Biochemist: How can a small helical protein cover exposed hydrophobic side chains while also satisfying the lysines and backbone polar groups around them? That is the problem at this site on the General stress protein FMN-binding split barrel domain-containing protein from Pseudobdellovibrionaceae.

The target is: MRETEKNDVAHFAKIIKDIKFAMLTTREVGGNTLASRPMTLQQIEFDGDLWFFASWSSELVNQIENNPYVNLALSNPKDFSFLSAQGVAEVTTDEEKARQLWNPLYKAWFPEGLDDPSLCLLRVKIENADYWQSPDSAIVRLVGFAKAILTGQKVNSTLGKHGHLEIN

The starting 64-residue minibinder is: DFYDTAWEFLYVFADYAEKNPKLTKAERLGAFKQNLDDWMKEKGITGDDAAALRAFLVAQHEGV

Computed backbone of the complex, before any changes:
Amino acid sequence: MRETEKNDVAHFAKIIKDIKFAMLTTREVGGNTLASRPMTLQQIEFDGDLWFFASWSSELVNQIENNPYVNLALSNPKDFSFLSAQGVAEVTTDEEKARQLWNPLYKAWFPEGLDDPSLCLLRVKIENADYWQSPDSAIVRLVGFAKAILTGQKVNSTLGKHGHLEIN
Amino acid sequence: DFYDTAWEFLYVFADYAEKNPKLTKAERLGAFKQNLDDWMKEKGITGDDAAALRAFLVAQHEGV
């Protein structure tokens, strides 16, 4: 029964909602080594894919064209949460999608904007993820712990939790 | 926080890059590094904080 797959997309989206950067890991061409770099996360509703702007001339694109399996590592410093997602990457030139995703910030790499000839998109179809979360802020956790000591009640949150998500 | 600070600089550099659209990729990387160093000095970001922010943002810029 895979009813949880729809809930898993929503859960993934909730975890990543306020995260601005992801570490994208690719395999280097011609060897067994991995390479990682920070990538900006798009601020659109998650539907199973993560999208990134990239340059056609980049080593990143070269690596993905050689081996499309990637990992994305994310953390949310406000929630003390971490996520590791596995996916399959595709390089594409979907103009409609690029227009939908465009943000003036990307002129840092693409001064000519959507007309920049070096511009492409990476589509990462997320297949699954693991996450680790603390339930609350440090202040809320400390207050909950002190209350449990004073009243003899259990701490009202776990110290952390781990889960697995199946997306596609 | 660190990620908000990194995000802020990307907007600062996006403005610079738009005004200097004929830079080559190598020239734009050099300008990125110089603008970042100048901006961090202006913001009072020094020491280990500056080193960490620089390493992160340069790796991000080079990776795209």

Structural biologist: All structures and binding outcomes here are computed, not measured. Each mutant carries substitutions in the binder and is compared with the reference, the best design so far.

Biochemist: Following Tyr3Phe, Gln34Ser and His61Tyr, how does predicted binding compare with the start?

Structural biologist: It is predicted to be better, so this becomes the reference. In helix 3, Tyr61 keeps histidine's contact with target Trp109 and adds hydrogen bonds to that residue and the target's Ala108 backbone. Phe3 still meets target Phe21 and Pro77, while position 34 makes no steady contact. Tyr61 plausibly helps, but its effect is not isolated.

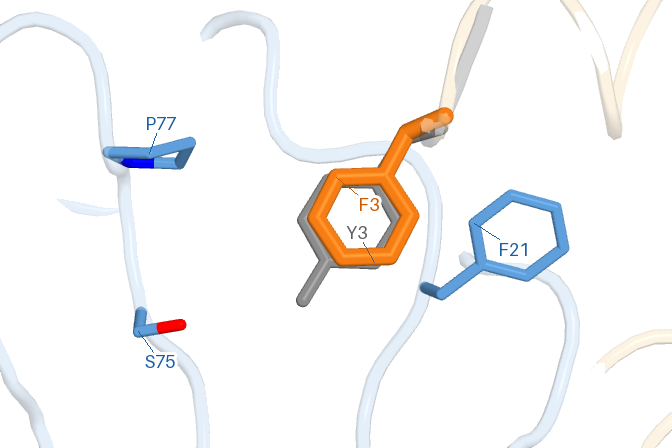
Tyr3Phe beside target Phe21 and Pro77, with the old side chain gray, the new one orange and target residues blue. Only one of the repeated predictions is pictured each time, with dashes for its possible hydrogen bonds; the text follows the consensus of the predictions, so the two can differ.

Biochemist: Is the Ala14Leu mutant expected to bind more tightly?

Structural biologist: No, predicted binding is far weaker. Ala14, in helix 1, nestles against target Leu105, Lys107 and Ala108. The mutant cannot be placed reliably, perhaps because leucine needs more room.

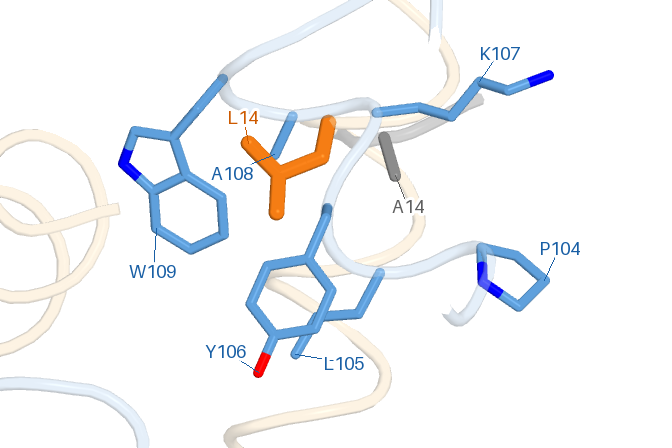
Ala14Leu overlaid on the reference pose, near target Leu105, Lys107 and Ala108.

Biochemist: What does Phe3Asn do to computed affinity?

Structural biologist: It raises computed affinity, and we carry it forward. This helix 1 position keeps target Phe21 but releases Pro77. At the binder's other end, Val64 shifts its backbone hydrogen bond from target Thr40 to Ser55. These exchanges do not clearly explain the gain.

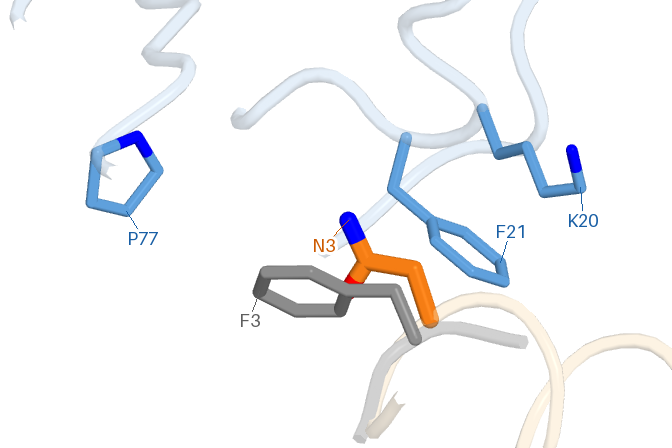
Phe3Asn with target Lys20, Phe21 and Pro77.

Biochemist: Do Asn3Ala, Tyr11Glu and Tyr61Phe together strengthen or weaken the modelled complex?

Structural biologist: They are predicted to weaken it. Ala3 still touches target Phe21, but Glu11 loses tyrosine's hydrogen bond to target Asn103 and only grazes Leu105. Phe61 lacks the hydroxyl that bonds to the target's Ala108 backbone. Either loss could matter.

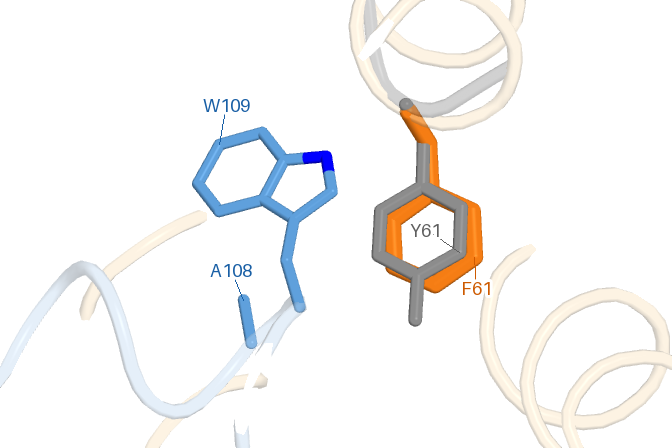
Tyr61Phe with target Ala108 and Trp109.

Biochemist: Following Gln60Leu, how does the binder compare with the reference?

Structural biologist: It is predicted to bind comparably, so Gln60 stays. Leucine gives up a hydrogen bond to target Thr40 and contact with Trp109, but lies against target Met39 and Thr40. New packing may offset those losses.

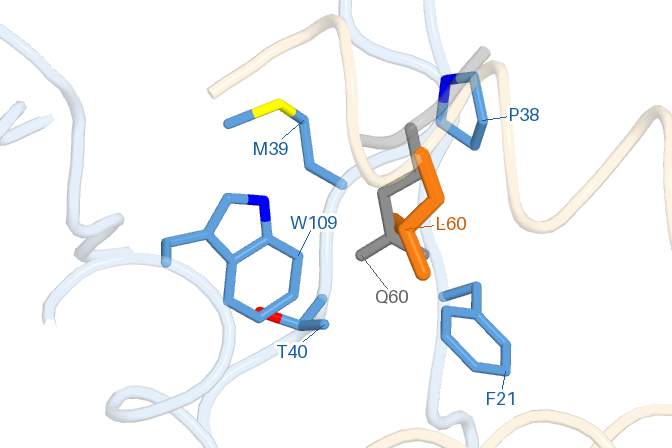
Gln60Leu among target Phe21, Pro38, Met39, Thr40 and Trp109.

Biochemist: Is a mutant with Asp1Asn, Arg28Ile and Val64Asn expected to bind more tightly?

Structural biologist: No, modelled binding is much weaker, with no dependable arrangement of the complex. In the reference, Asp1 pairs with target Lys78, Arg28 bonds to the target's Trp109 backbone, and Val64 rests on target Met39, Trp109 and Phe110. Each substitution removes suitable chemistry, so none can be singled out.

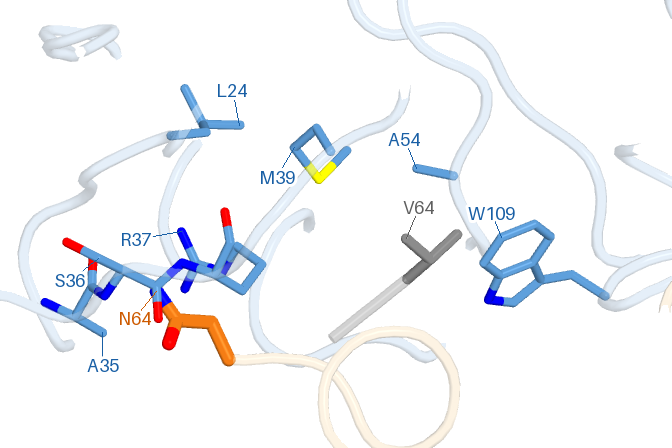
Val64Asn overlaid on the reference pose, near target Arg37, Met39 and Trp109.

Biochemist: What do Phe13Ala, Ala14Phe and Tyr61Leu do to predicted affinity?

Structural biologist: Predicted affinity falls sharply, and the binder's placement becomes uncertain. All three original residues touch target Ala108. Redistributing bulk while removing a hydrogen-bonding hydroxyl probably spoils the fit there.

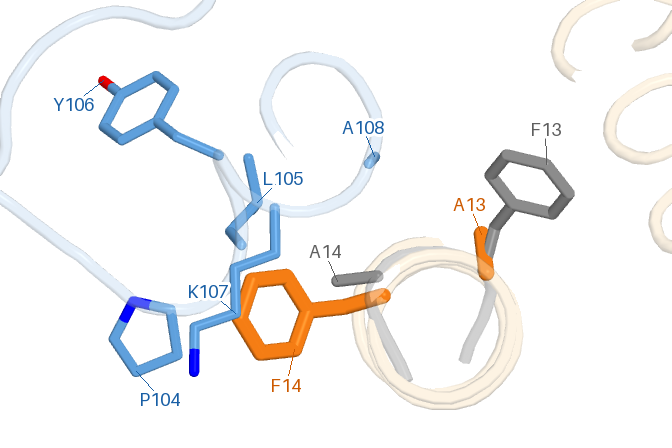
Ala14Phe and Phe13Ala overlaid on the reference pose, near target Leu105, Lys107 and Ala108.

Biochemist: Does Ala26Glu strengthen or weaken the modelled complex?

Structural biologist: It does neither in the prediction, and the reference stands. Neither residue at this helix 2 position steadily touches the target, which probably explains the tolerance.

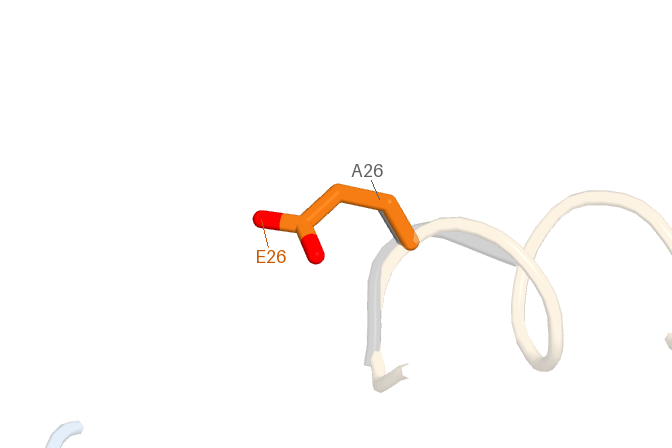
Ala26Glu, with no target residue close enough to draw.

Biochemist: Following Leu10Lys, how does the binder compare?

Structural biologist: It is predicted to bind far worse, and no trustworthy pose emerges. Leu10 reaches from helix 1 to target Phe21, Leu105 and Trp109. Burying a charge among those hydrophobic groups is likely costly.

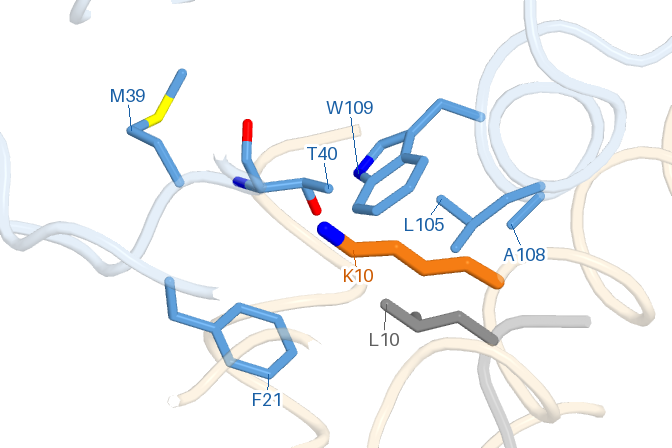
Leu10Lys overlaid on the reference pose, near target Phe21, Leu105 and Trp109.

Biochemist: Is the Trp7Gln mutant expected to bind more tightly?

Structural biologist: Yes, predicted binding is tighter, making it the reference. Tryptophan touches target Lys20, Phe21, Thr40 and Leu105, whereas glutamine keeps only Lys20. Binder Tyr11 also shifts its packing from target Pro104 to Asn103. A smaller polar residue may sit more comfortably here, but the contacts alone do not explain the gain.

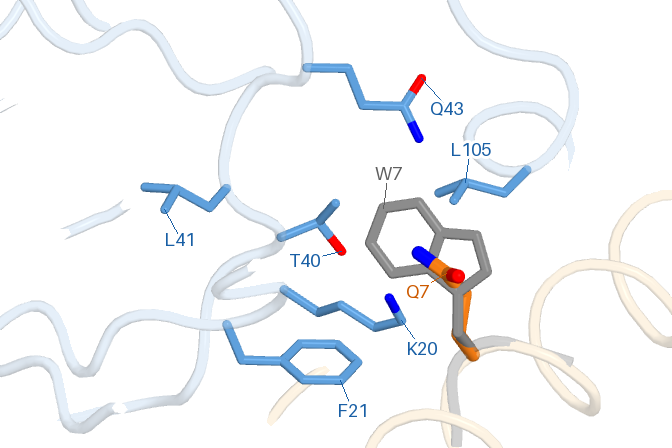
Trp7Gln with target Lys20, Phe21, Thr40 and Leu105.

Biochemist: What does Ala14Asp do to computed affinity?

Structural biologist: It greatly reduces computed affinity and leaves the pose unresolved. Where alanine's methyl meets target Leu105, Lys107 and Ala108, a carboxylate would probably be both crowded and deprived of water.

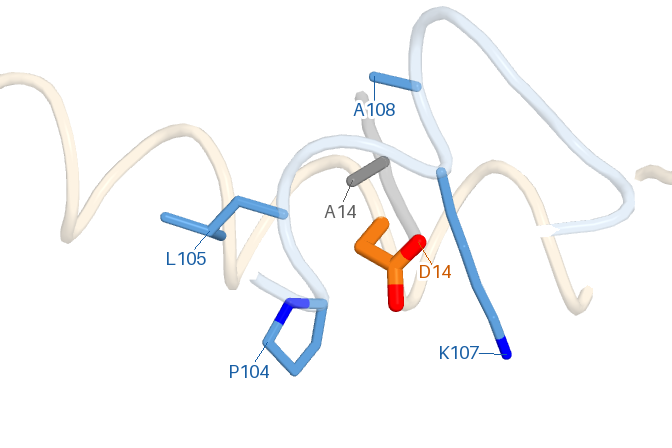
Ala14Asp with target Leu105, Lys107 and Ala108.

Biochemist: Do Glu18Lys, Lys25Asp and Phe56Met strengthen or weaken the modelled complex?

Structural biologist: They are predicted to weaken it greatly. Glu18's salt bridge to target Lys107 gives way to neighboring positive charges. Met56 keeps target Phe21 but loses Pro38, while position 25 remains peripheral. Repulsion is a plausible cause, though not tested separately.

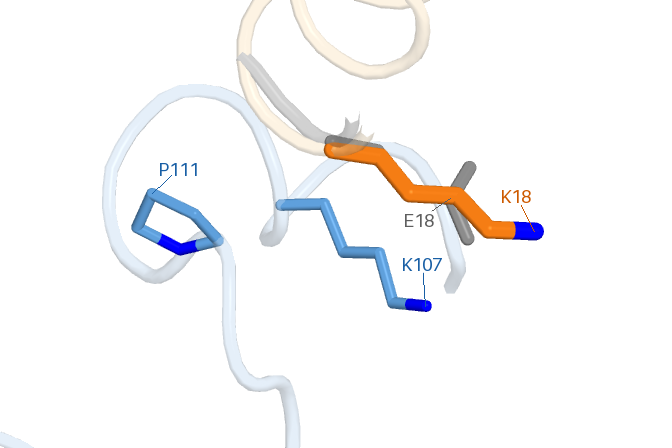
Glu18Lys with target Lys107 and Pro111.

Biochemist: Following Ala14Phe alone, how does the binder compare?

Structural biologist: It is predicted to bind far worse. The ring touches target Pro104 and Lys107 but loses alanine's contacts with Leu105 and Ala108. Binder Ala17 also leaves target Ala108, suggesting that the bulk props the helix away.

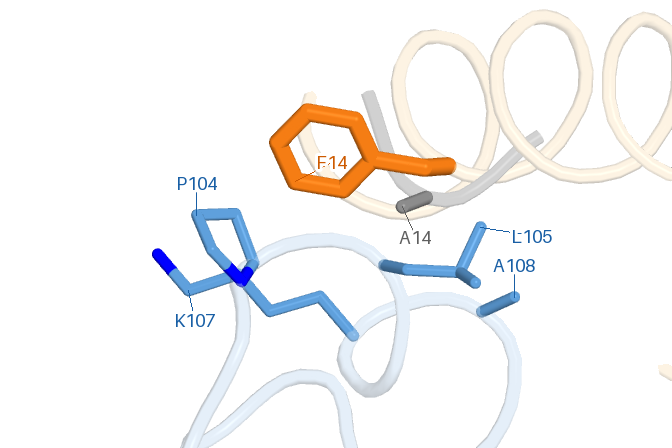
Ala14Phe with target Pro104, Leu105, Lys107 and Ala108.

Biochemist: Is the Tyr61Lys mutant expected to bind more tightly?

Structural biologist: No, computed binding is far weaker. Lysine retains target Trp109 but loses the packing and hydrogen bond at Ala108. Binder Arg28 and Val64 also lose hydrogen bonds, so tyrosine may organize this whole region.

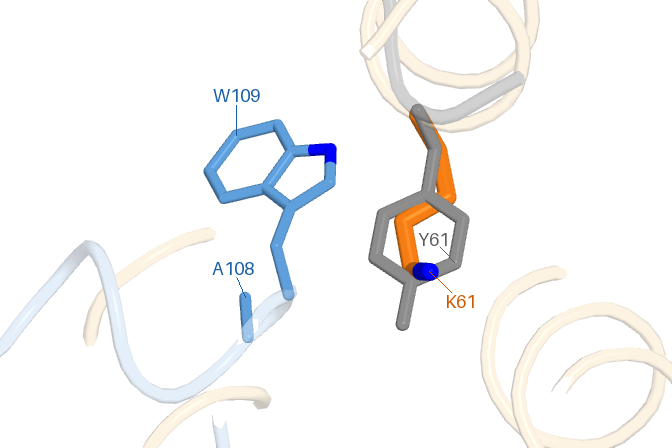
Tyr61Lys with target Ala108 and Trp109.

Biochemist: What does Arg28Ala do to predicted affinity?

Structural biologist: It reduces predicted affinity. Arginine reaches from helix 2 to bond with the target's Trp109 backbone and lean on Pro111. Alanine makes no lasting contact, presumably because it is too short.

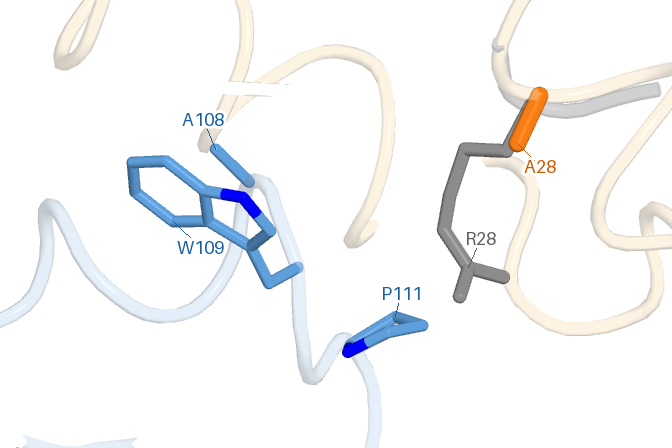
Arg28Ala with target Ala108, Trp109 and Pro111.

Biochemist: Does Ser34Gln strengthen or weaken the modelled complex?

Structural biologist: It is predicted to do neither, so Ser34 stays. Neither residue steadily contacts the target, and this reversal suggests that Gln34Ser contributes little to the earlier gain.

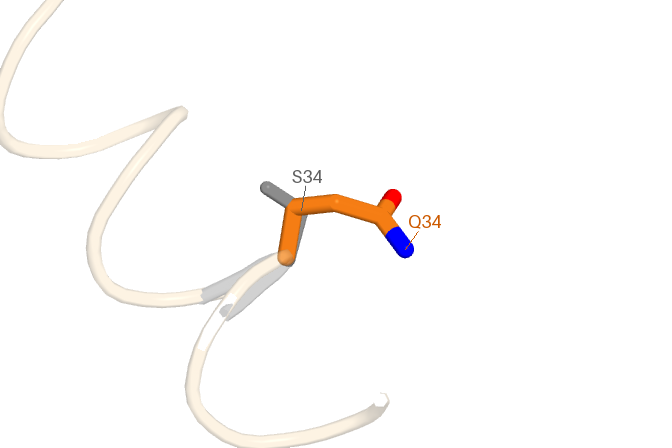
Ser34Gln, with no target residue close enough to draw.

Biochemist: Which design is best overall?

Structural biologist: The one carrying Tyr3Asn, Trp7Gln, Gln34Ser and His61Tyr. It is predicted to bind far better than the start, with a confidently modelled interface.

Its sequence is: DFNDTAQEFLYVFADYAEKNPKLTKAERLGAFKSNLDDWMKEKGITGDDAAALRAFLVAQYEGV

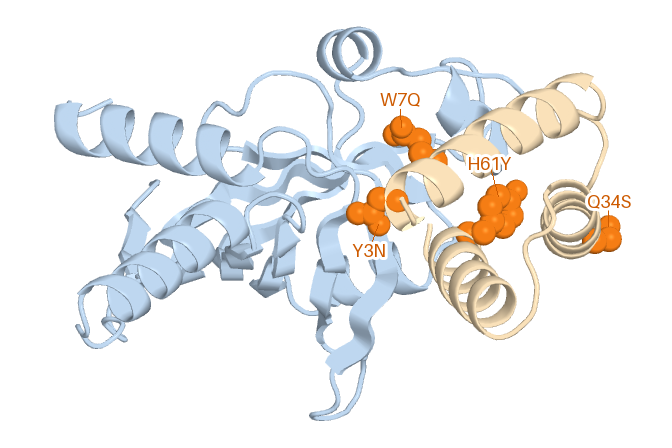
The final complex, with the target pale blue, the binder pale orange and side chains that differ from the start as orange spheres.

Biochemist: What does this target want from a binder?

Structural biologist: The predictions favor hydrophobic Leu10 against target Phe21 and Trp109, and tiny Ala14 against the target helix bearing Ala108. They also favor Tyr61 and Arg28, which combine packing with hydrogen bonds to the target's backbone. At binder positions 3 and 7, polar amides fare better than the aromatics they replace, despite touching less.

Binder Tyr11, acidic Glu18, and hydrophobic Phe56 and Val64 look worth keeping, although their evidence comes from combined substitutions. Positions 26, 34 and 60 tolerate the changes tried. The predictions argue against bulk or charge at 14, lysine at 10 or 61, shortening Arg28 to alanine, and probably a positive charge facing target Lys107.